Client: The target is a ParB/Sulfiredoxin domain-containing protein from the Terrabacteria group, and the binder is a nanobody. Residues are numbered sequentially along each chain.

Target sequence: MNVKRVNNYLDPRFERGILMQHGGYIIDDEFPCKFLIINKHEAIVDYHDYSNIEEIIDEFRFYSRHITIFYDVNNNLLKEYDEVLLDKVKINELQPSQFFVDESKVDAISTWARKEDDFIIPVIKINNEIIILDGHTRLYLANQLGINEIFIYEDSVDDYISYFVQEAKRRGIDSVKALKVLPHASYFEKWLGFCNEYFNQ

Starting binder sequence: EVQLVESGGGLVQPGGSLRLSCTASGMISRIEEMGWYRQAPGNQRELAATISKFGSAEYADSVKGRFTISRDKNTVYLQMNSLKPEDTAVYYCHLRGRSFSGLEFHYWGQGTQVTVSS

Predicted structure:
Amino acid sequence: MNVKRVNNYLDPRFERGILMQHGGYIIDDEFPCKFLIINKHEAIVDYHDYSNIEEIIDEFRFYSRHITIFYDVNNNLLKEYDEVLLDKVKINELQPSQFFVDESKVDAISTWARKEDDFIIPVIKINNEIIILDGHTRLYLANQLGINEIFIYEDSVDDYISYFVQEAKRRGIDSVKALKVLPHASYFEKWLGFCNEYFNQ
Amino acid sequence: EVQLVESGGGLVQPGGSLRLSCTASGMISRIEEMGWYRQAPGNQRELAATISKFGSAEYADSVKGRFTISRDKNTVYLQMNSLKPEDTAVYYCHLRGRSFSGLEFHYWGQGTQVTVSS
């Protein structure tokens, strides 16, 4: 089985709201699967009748672990996980693990994300720091909108995060305000260049 | 820091068997695929076998029916049976992972020598 998340916000196979919440997936290069987040903890799954739906849900949850209850389009329970607690925190308490935000992605997200409930961010807490694991673009937007508090939940960490945080700090990226906005082509070149250099040694 | 540690290489006669293993150390939240690539002297590195997180195995045509890949958590194994002189190569463990932001990354082992010679 092949499960690929759709990262193109303009993919015509999916509604924009699905793509903005990372809910669009393609199974075996053919079958769309859609996750519609309906509140802070629940989602509806619209899928082709595929026997591996629990594995596909686990794929979605890698990106959205705070979603713990899943229904099909007929409101039948598909899967339930242990509760994930949300905390409300100030954005200025967060330490980035990235340096750049994509200007085109900021513009795309600004069409739907408007209030603090739209910002639920995975973090890890290390040595009195709250480190952003994902959602730097959303947090940049929240800060521009004057939203001072957002929701967080703790998630798993990879070894590379400590290096990325160290590099962010070396570059003066010690807060969401310090994130640097780049045009899409420059963002792609500089951010992917950094990642490729680190991961390909 | 993530490291891949291979073992099980060596010298074996044609028709013999070897079992390679590779363990990934460090914190990796998402492993998409692990596998083995090989490089004979003077050649480019080529796929020998891979296994996905869903348990789907893929083999090069030259090793089908003779090699079996398996995985247990962060450890991948390659059972090599009916070995031929053409299988002589450095075998590299490979891990394909995914960052929380969706970026794909790759780790490689230092390689283990397999020599099939009479």

Consultant: The structures and the effects I describe are all computed, by comparing modelled complexes of each variant; none of them is measured.

Client: The first step pairs S56T in CDR2 with F105G in CDR3. S56 has no steady contact with the target, while F105 lies against target F199. Does S56T+F105G compromise predicted binding relative to the baseline?

Consultant: Yes, the predictions say it does, so the baseline stays as it is. The model no longer places either new residue reliably. Glycine removes the aromatic side chain that met F199, which may matter, but the two mutations are not separated here.

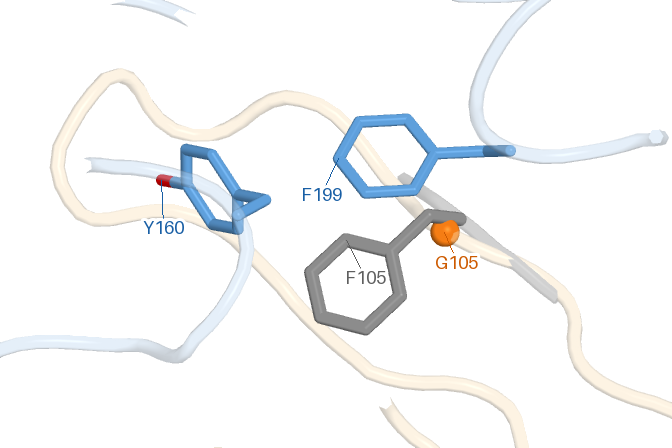
F105G with the old side chain in gray, the new one in orange and target residues Y160 and F199 in blue, the variant being laid onto the earlier design's pose. In every panel, a dashed line is a polar contact in that particular model; the text goes by what most predictions agree on, which may be fewer bonds.

Client: Next is F100G, also in CDR3. F100 touches target F62, P122, L133, D134 and D155, and its backbone hydrogen-bonds to Y160. Where does the F100G variant stand relative to the baseline in predicted binding?

Consultant: Behind it, so F100 is kept. The glycine has no dependable position in the model. This mutation is alone, so the predicted loss belongs to it. Probably the loop needs a side chain here that can reach the target, and glycine has none.

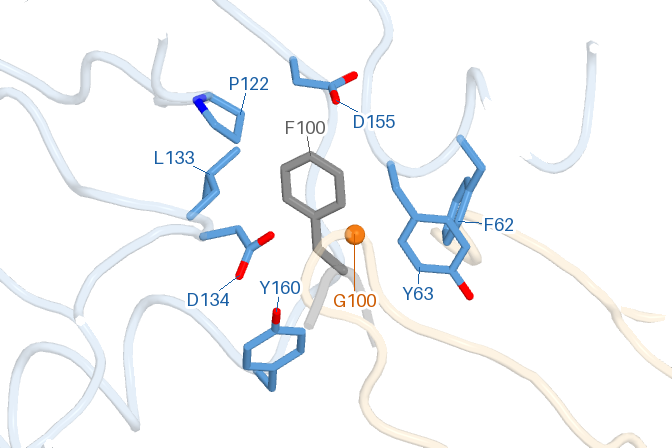
F100G, shown with target residues F62, Y63, P122, L133, D134, D155 and Y160.

Client: The following step joins F54L in CDR2 to S101R in CDR3. F54 covers target M1, V3 and E55, and S101 hydrogen-bonds to target Q98. Is F54L+S101R predicted to bind more tightly or more loosely than the baseline?

Consultant: More loosely, and the baseline is unchanged. Neither L54 nor R101 settles into a trustworthy position, so the contacts cannot explain the result. Leucine gives up an aromatic ring and arginine adds bulk and charge, but which of them hurts is unknown.

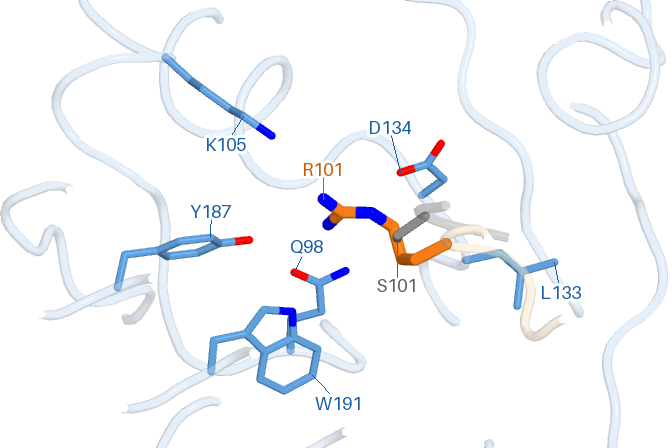
S101R, shown with target residues Q98, K105, L133, D134, Y187 and W191.

Client: Now position 105 again, this time with F105Y. The phenylalanine still rests on target F199. Any predicted binding penalty from F105Y?

Consultant: None; it's a predicted bonus, and F105Y joins the baseline. Y105 keeps F199, also touches D158 and Y160, and hydrogen-bonds to D158. Nearby, I28 now meets D158 and R30 reaches S156 and V157, although S29 loses its hydrogen bond to D158. The likely reason is that tyrosine keeps the aromatic ring and adds a polar hydroxyl beside an acidic residue.

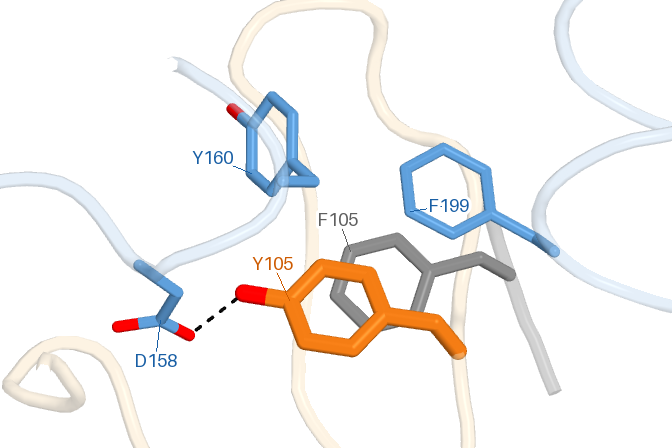
F105Y, shown with target residues D158, Y160 and F199.

Client: With Y105 in place, I28T in CDR1 is combined with F54T in CDR2. I28 touches target D158, and F54 touches target E55 and D58. How would you tag I28T+F54T on predicted binding: better, worse or tie?

Consultant: Worse, by prediction, so neither is kept. T28 has only a slight contact with D158, and T54 has no steady one. S29 and F100 pick up some contacts, but V2 loses a backbone hydrogen bond to D159 and K53 its salt bridge with D58. Threonine is smaller than either residue it replaces, which may leave both sites poorly filled; the shares cannot be divided.

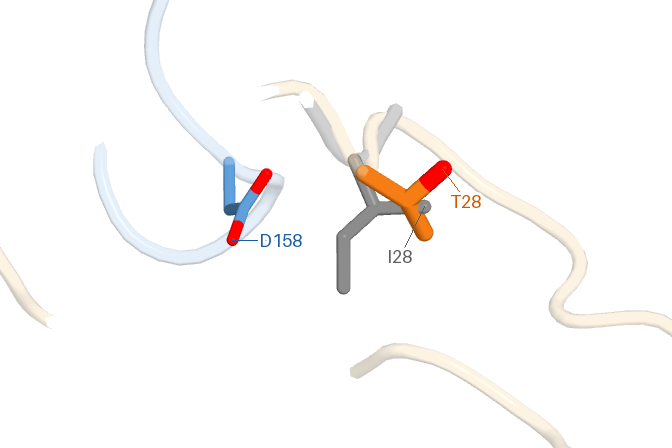
I28T, shown with target residue D158.

Client: The next step is R30N in CDR1. R30 does a lot: its side chain hydrogen-bonds to the backbones of target F62 and S156, forms a salt bridge with D155, and touches F62, S156 and V157. Its own backbone hydrogen-bonds to D158. Does R30N compromise predicted binding?

Consultant: Yes, it is predicted to, and R30 stays. N30 still touches F62, keeps the backbone hydrogen bond to D158 and adds a side-chain one there. What disappears is the salt bridge with D155, along with K53's to D58. In this baseline, a neutral side chain probably cannot replace a positive one facing these acids.

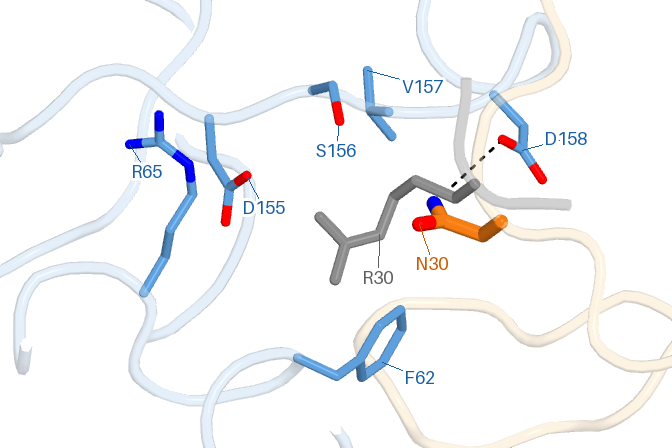
R30N, shown with target residues F62, R65, D155, S156, V157 and D158.

Client: I28R puts a positive charge two positions earlier in the same loop, where I28 touches target D158. Where does this variant stand against the baseline?

Consultant: Far behind, according to the predictions, so I28 remains. R28 touches V157 and forms no salt bridge. M27 loses its paired backbone hydrogen bonds with D159, S29 its hydrogen bond to S156, and R30 its contact with S156. The larger, charged side chain may disturb its neighbors without gaining a charge pair in return.

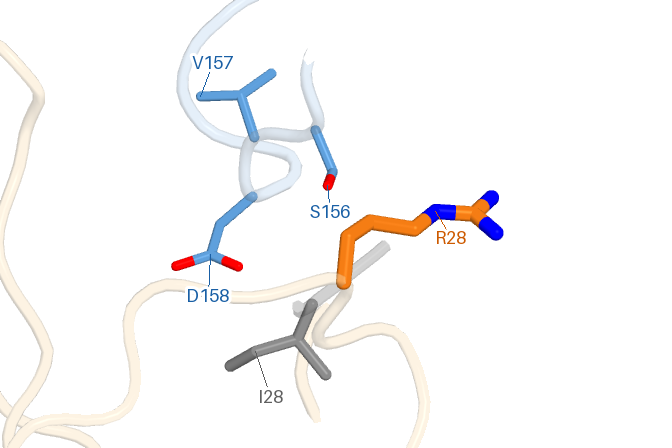
I28R, shown with target residues S156, V157 and D158.

Client: Back to position 30, with R30S. The arginine has the same contacts as before, including the salt bridge with target D155. Does R30S bind more tightly or more loosely in the predictions?

Consultant: Much more loosely, so R30 is retained. S30 keeps only the backbone hydrogen bond to D158. S29 gains contacts with S156 and M27 a backbone hydrogen bond to D159, but K53 again loses its salt bridge with D58. As with asparagine, the loss of arginine's charge and reach is the likely cause in this baseline.

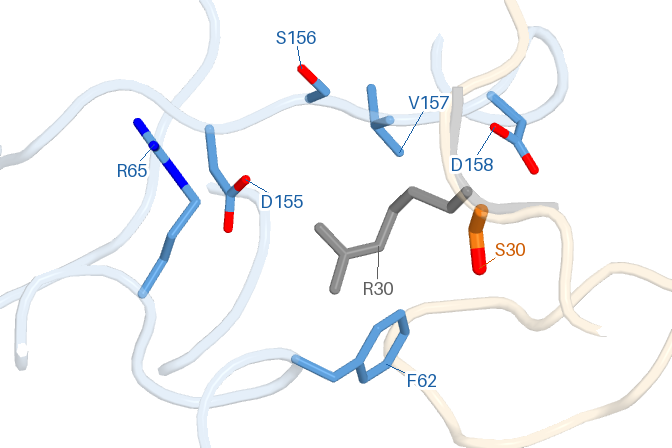
R30S, shown with target residues F62, R65, D155, S156, V157 and D158.

Client: The next step changes two arginines, R30L in CDR1 and R98Q in CDR3. R30 is as described, and R98 forms a salt bridge with target E59 and touches F62. Any predicted penalty from R30L+R98Q?

Consultant: Yes, a large one, and both arginines stay. Neither replacement has a dependable position in the model. The pair removes two positive charges facing acidic target residues, a plausible reason for the drop, but how much each contributes is not resolved.

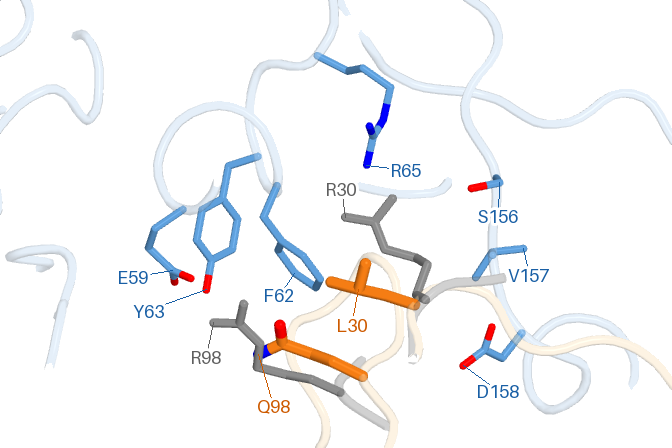
R30L+R98Q, shown with target residues E59, F62, Y63, R65, S156, V157 and D158, the variant being laid onto the earlier design's pose.

Client: E32F is next, in CDR1. E32 has only a marginal contact with target F62, and in the starting design it sits near target E59, a like charge. Better, worse or tie?

Consultant: Worse, by prediction, so E32 stays. F32 finds no steady contact. R30 gains a contact with D158 while I28 loses one. These small changes do not clearly explain the result; removing a like charge might have been expected to help, and here it does not.

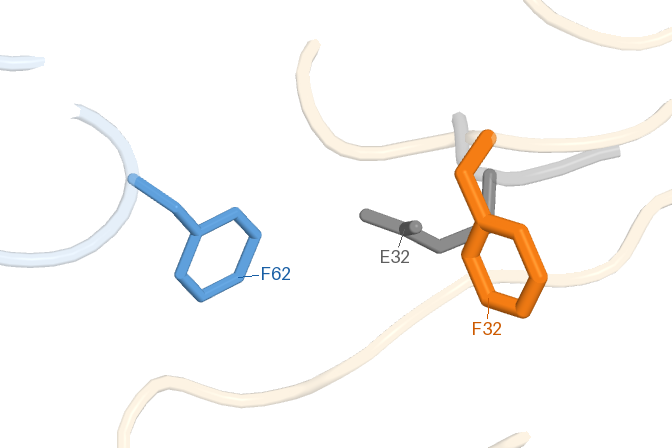
E32F, shown with target residue F62.

Client: Two neighbors in CDR3 change together, F100K and S101T. F100 touches target L133, D134 and V157, with its backbone hydrogen-bonded to Y160. S101 only brushes Q98 and W191. Does F100K+S101T compromise predicted binding?

Consultant: No, it's a predicted improvement, and both mutations enter the baseline. The K100 side chain hydrogen-bonds to the backbone of F62, forms a salt bridge with D155 and touches F62, D155 and S156. T101 touches D134. The whole pose shifts, and R30 gives up its own salt bridge with D155. Lysine's positive charge beside D155 is a likely contributor, though T101's share is unknown.

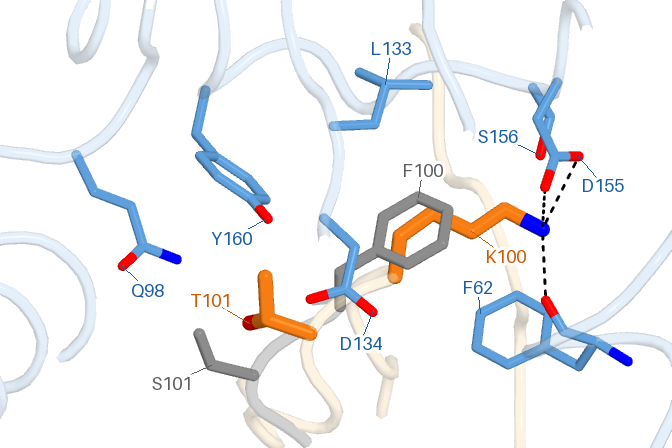
F100K+S101T, shown with target residues F62, Q98, L133, D134, D155, S156 and Y160.

Client: From this baseline, G26L in CDR1 is joined to Y105K in CDR3. G26 has a faint contact with target D159; Y105 hydrogen-bonds to D158 and lies against F199. Where does G26L+Y105K stand?

Consultant: Far behind the baseline in predicted binding, so neither is kept. The model gives no reliable position for either residue. Lysine lacks the aromatic ring that meets F199, which may be part of the reason, but G26L could also be responsible.

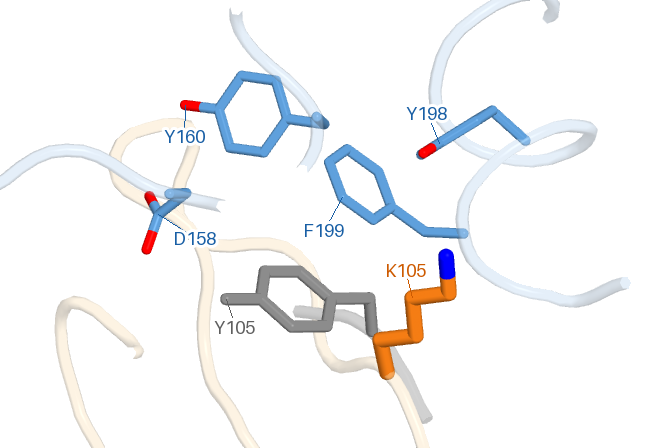
Y105K, shown with target residues D158, Y160, Y198 and F199.

Client: The next pair is G26K with F54Q in CDR2. G26 still makes only that faint contact with target D159, and F54 touches M1 and E55. Are they predicted to bind more tightly or more loosely together?

Consultant: Much more loosely, so both original residues stay. K26 does form a salt bridge with D159, and the Q54 side chain hydrogen-bonds to the backbone of M1. R98 also gains bonds to E59 and Y63. Yet M27 loses V157, D158 and its paired backbone hydrogen bonds with D159. The added bulk at 26 may displace M27, but the two mutations are not separated.

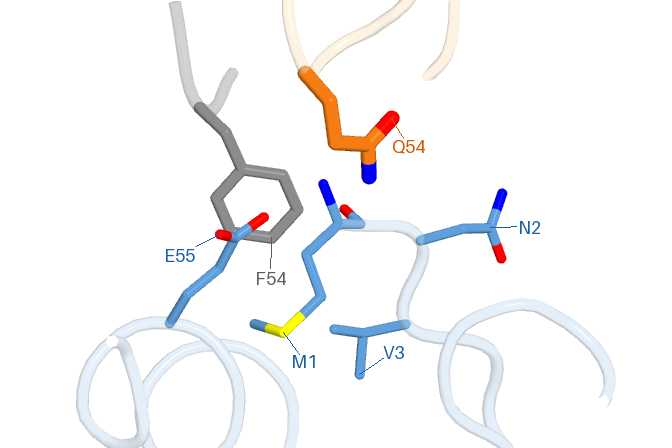
F54Q, shown with target residues M1, N2, V3 and E55.

Client: S29Y comes next, in CDR1. S29 touches target F62 and hydrogen-bonds to D158 through both its side chain and its backbone. Any predicted penalty?

Consultant: Yes, a large one, and S29 stays. Y29 actually touches more: F62, D155 and S156, with a hydrogen bond to D155 and the backbone one to D158 intact. R98 gains a salt bridge with E59, while K100 loses F62. The contact list does not account for the drop; tyrosine's size in a spot held by serine is a possible reason.

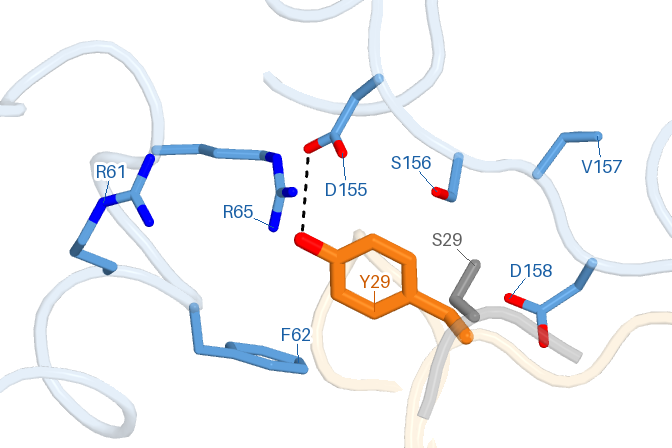
S29Y, shown with target residues R61, F62, R65, D155, S156, V157 and D158.

Client: Position 28 returns with I28K. In this baseline I28 makes only light contact with target V157 and D158. Which tag does I28K get: better, worse or tie?

Consultant: Worse, and by a wide predicted margin, so I28 stays. K28 reaches D159, Y198 and F199 but shows no salt bridge. E1 loses its backbone hydrogen bond to D159, and M27 loses V157 and D158. As with arginine, a long charged side chain here seems to cost the neighboring contacts more than it brings.

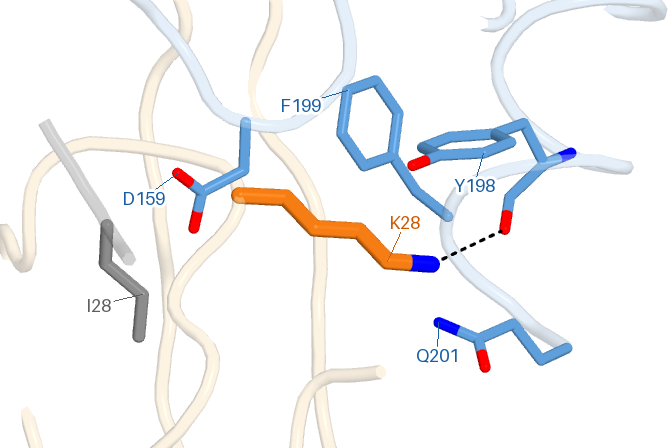
I28K, shown with target residues D159, Y198, F199 and Q201, the old binder being laid onto the new pose.

Client: R30S is tried again, now with H106E in CDR3. R30 forms salt bridges with target D58 and E59 and touches F62; H106 barely meets F199. Does R30S+H106E compromise predicted binding?

Consultant: No, it's a predicted improvement, and both are carried forward. S30 keeps F62, and E106 has the same marginal contact as H106. R98 now forms a salt bridge with E59 and a hydrogen bond to Y63, and K53 touches E59. R30S fared badly when F100 was present; with K100 on D155 and R98 on E59, the arginine may be less needed. What H106E adds is unclear.

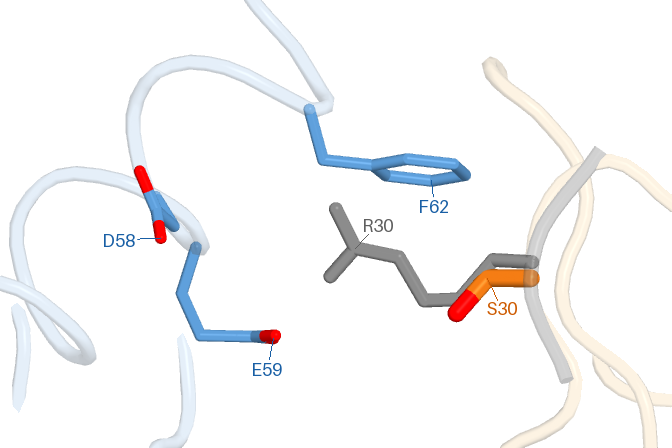
R30S, shown with target residues D58, E59 and F62.

Client: S99L follows, in CDR3. S99 touches target Y160 and hydrogen-bonds to it. Where does S99L stand relative to the baseline?

Consultant: Far behind in predicted binding, so S99 is kept. L99 touches Y160, F164 and F199, but V2 loses D159, and M27 loses V157 and its paired backbone hydrogen bonds with D159. Leucine is larger and its side chain cannot hydrogen-bond to Y160, which probably explains at least part of the loss.

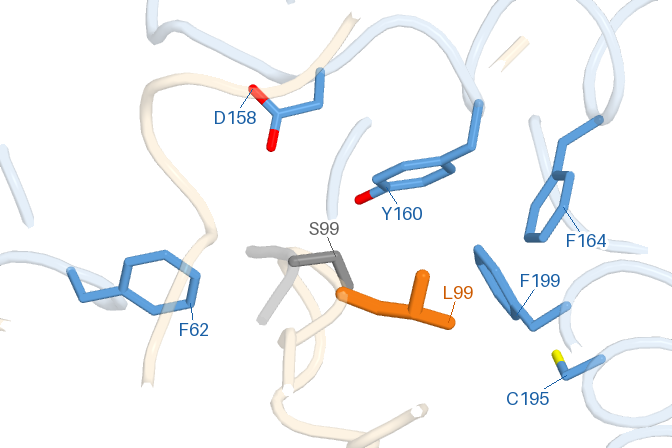
S99L, shown with target residues F62, D158, Y160, F164, C195 and F199.

Client: S29Y is tested once more, in the baseline that now has S30. S29 touches target F62, and its side chain hydrogen-bonds to S156 and D158, its backbone to D158 as well. More tightly or more loosely?

Consultant: Much more loosely, by prediction, so S29 stays. Y29 touches S156 and V157 and keeps only the backbone hydrogen bond to D158. S30 gains hydrogen bonds to D158, but M27 loses D158, and K53 and F54 lose E59. Again, the larger side chain probably fits this site less well than serine.

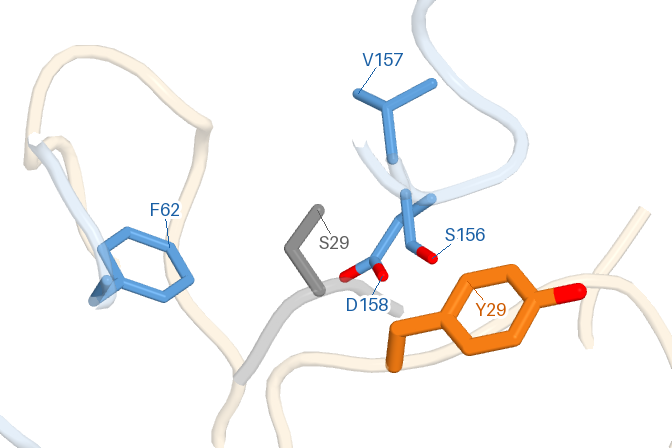
S29Y, shown with target residues F62, S156, V157 and D158.

Client: Which design comes out on top overall, and how does it compare with the start?

Consultant: The one carrying F105Y, F100K, S101T, R30S and H106E. It is predicted to bind far better than the starting design.

Final binder sequence: EVQLVESGGGLVQPGGSLRLSCTASGMISSIEEMGWYRQAPGNQRELAATISKFGSAEYADSVKGRFTISRDKNTVYLQMNSLKPEDTAVYYCHLRGRSKTGLEYEYWGQGTQVTVSS

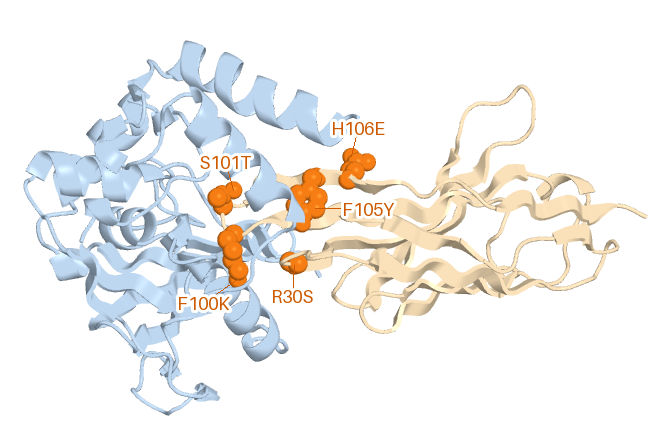
The whole final complex, with the target in pale blue, the binder in pale orange and the side chains that differ from the start as orange spheres.

Client: What, then, does this target want from a binder?

Consultant: The predictions favor a binder that answers two acidic patches, D155 to D159 in a loop and E55, D58 and E59 on a helix, along with the aromatic residues F62, Y63, Y160 and F199.

In CDR3, position 105 favors tyrosine, whose ring meets F199 and whose hydroxyl suits D158. Position 100 needs a side chain with reach: glycine fails, and lysine looks good beside D155, though it arrived with S101T. Position 99 favors a small polar residue next to Y160. Keeping R98 near E59 seems sensible, though its only replacement came with R30L.

In CDR1, S29 should stay small and polar, since tyrosine fails in two baselines. I28 should not become arginine or lysine; threonine also does poorly, but only alongside F54T. Position 30 depends on context: arginine is favored while F100 is present, and serine is acceptable once K100 is there. Replacing E32 with phenylalanine brings no gain.

In CDR2, phenylalanine at 54 is the safer choice by M1 and E55, because leucine, threonine and glutamine all appear in losing pairs. G26 is likewise best left alone, with the same doubt.

The broader caution is that positive charge helps only where it fits. Adding it at 28, or at 26 in a pair, coincides with lost M27 contacts and weaker predicted binding.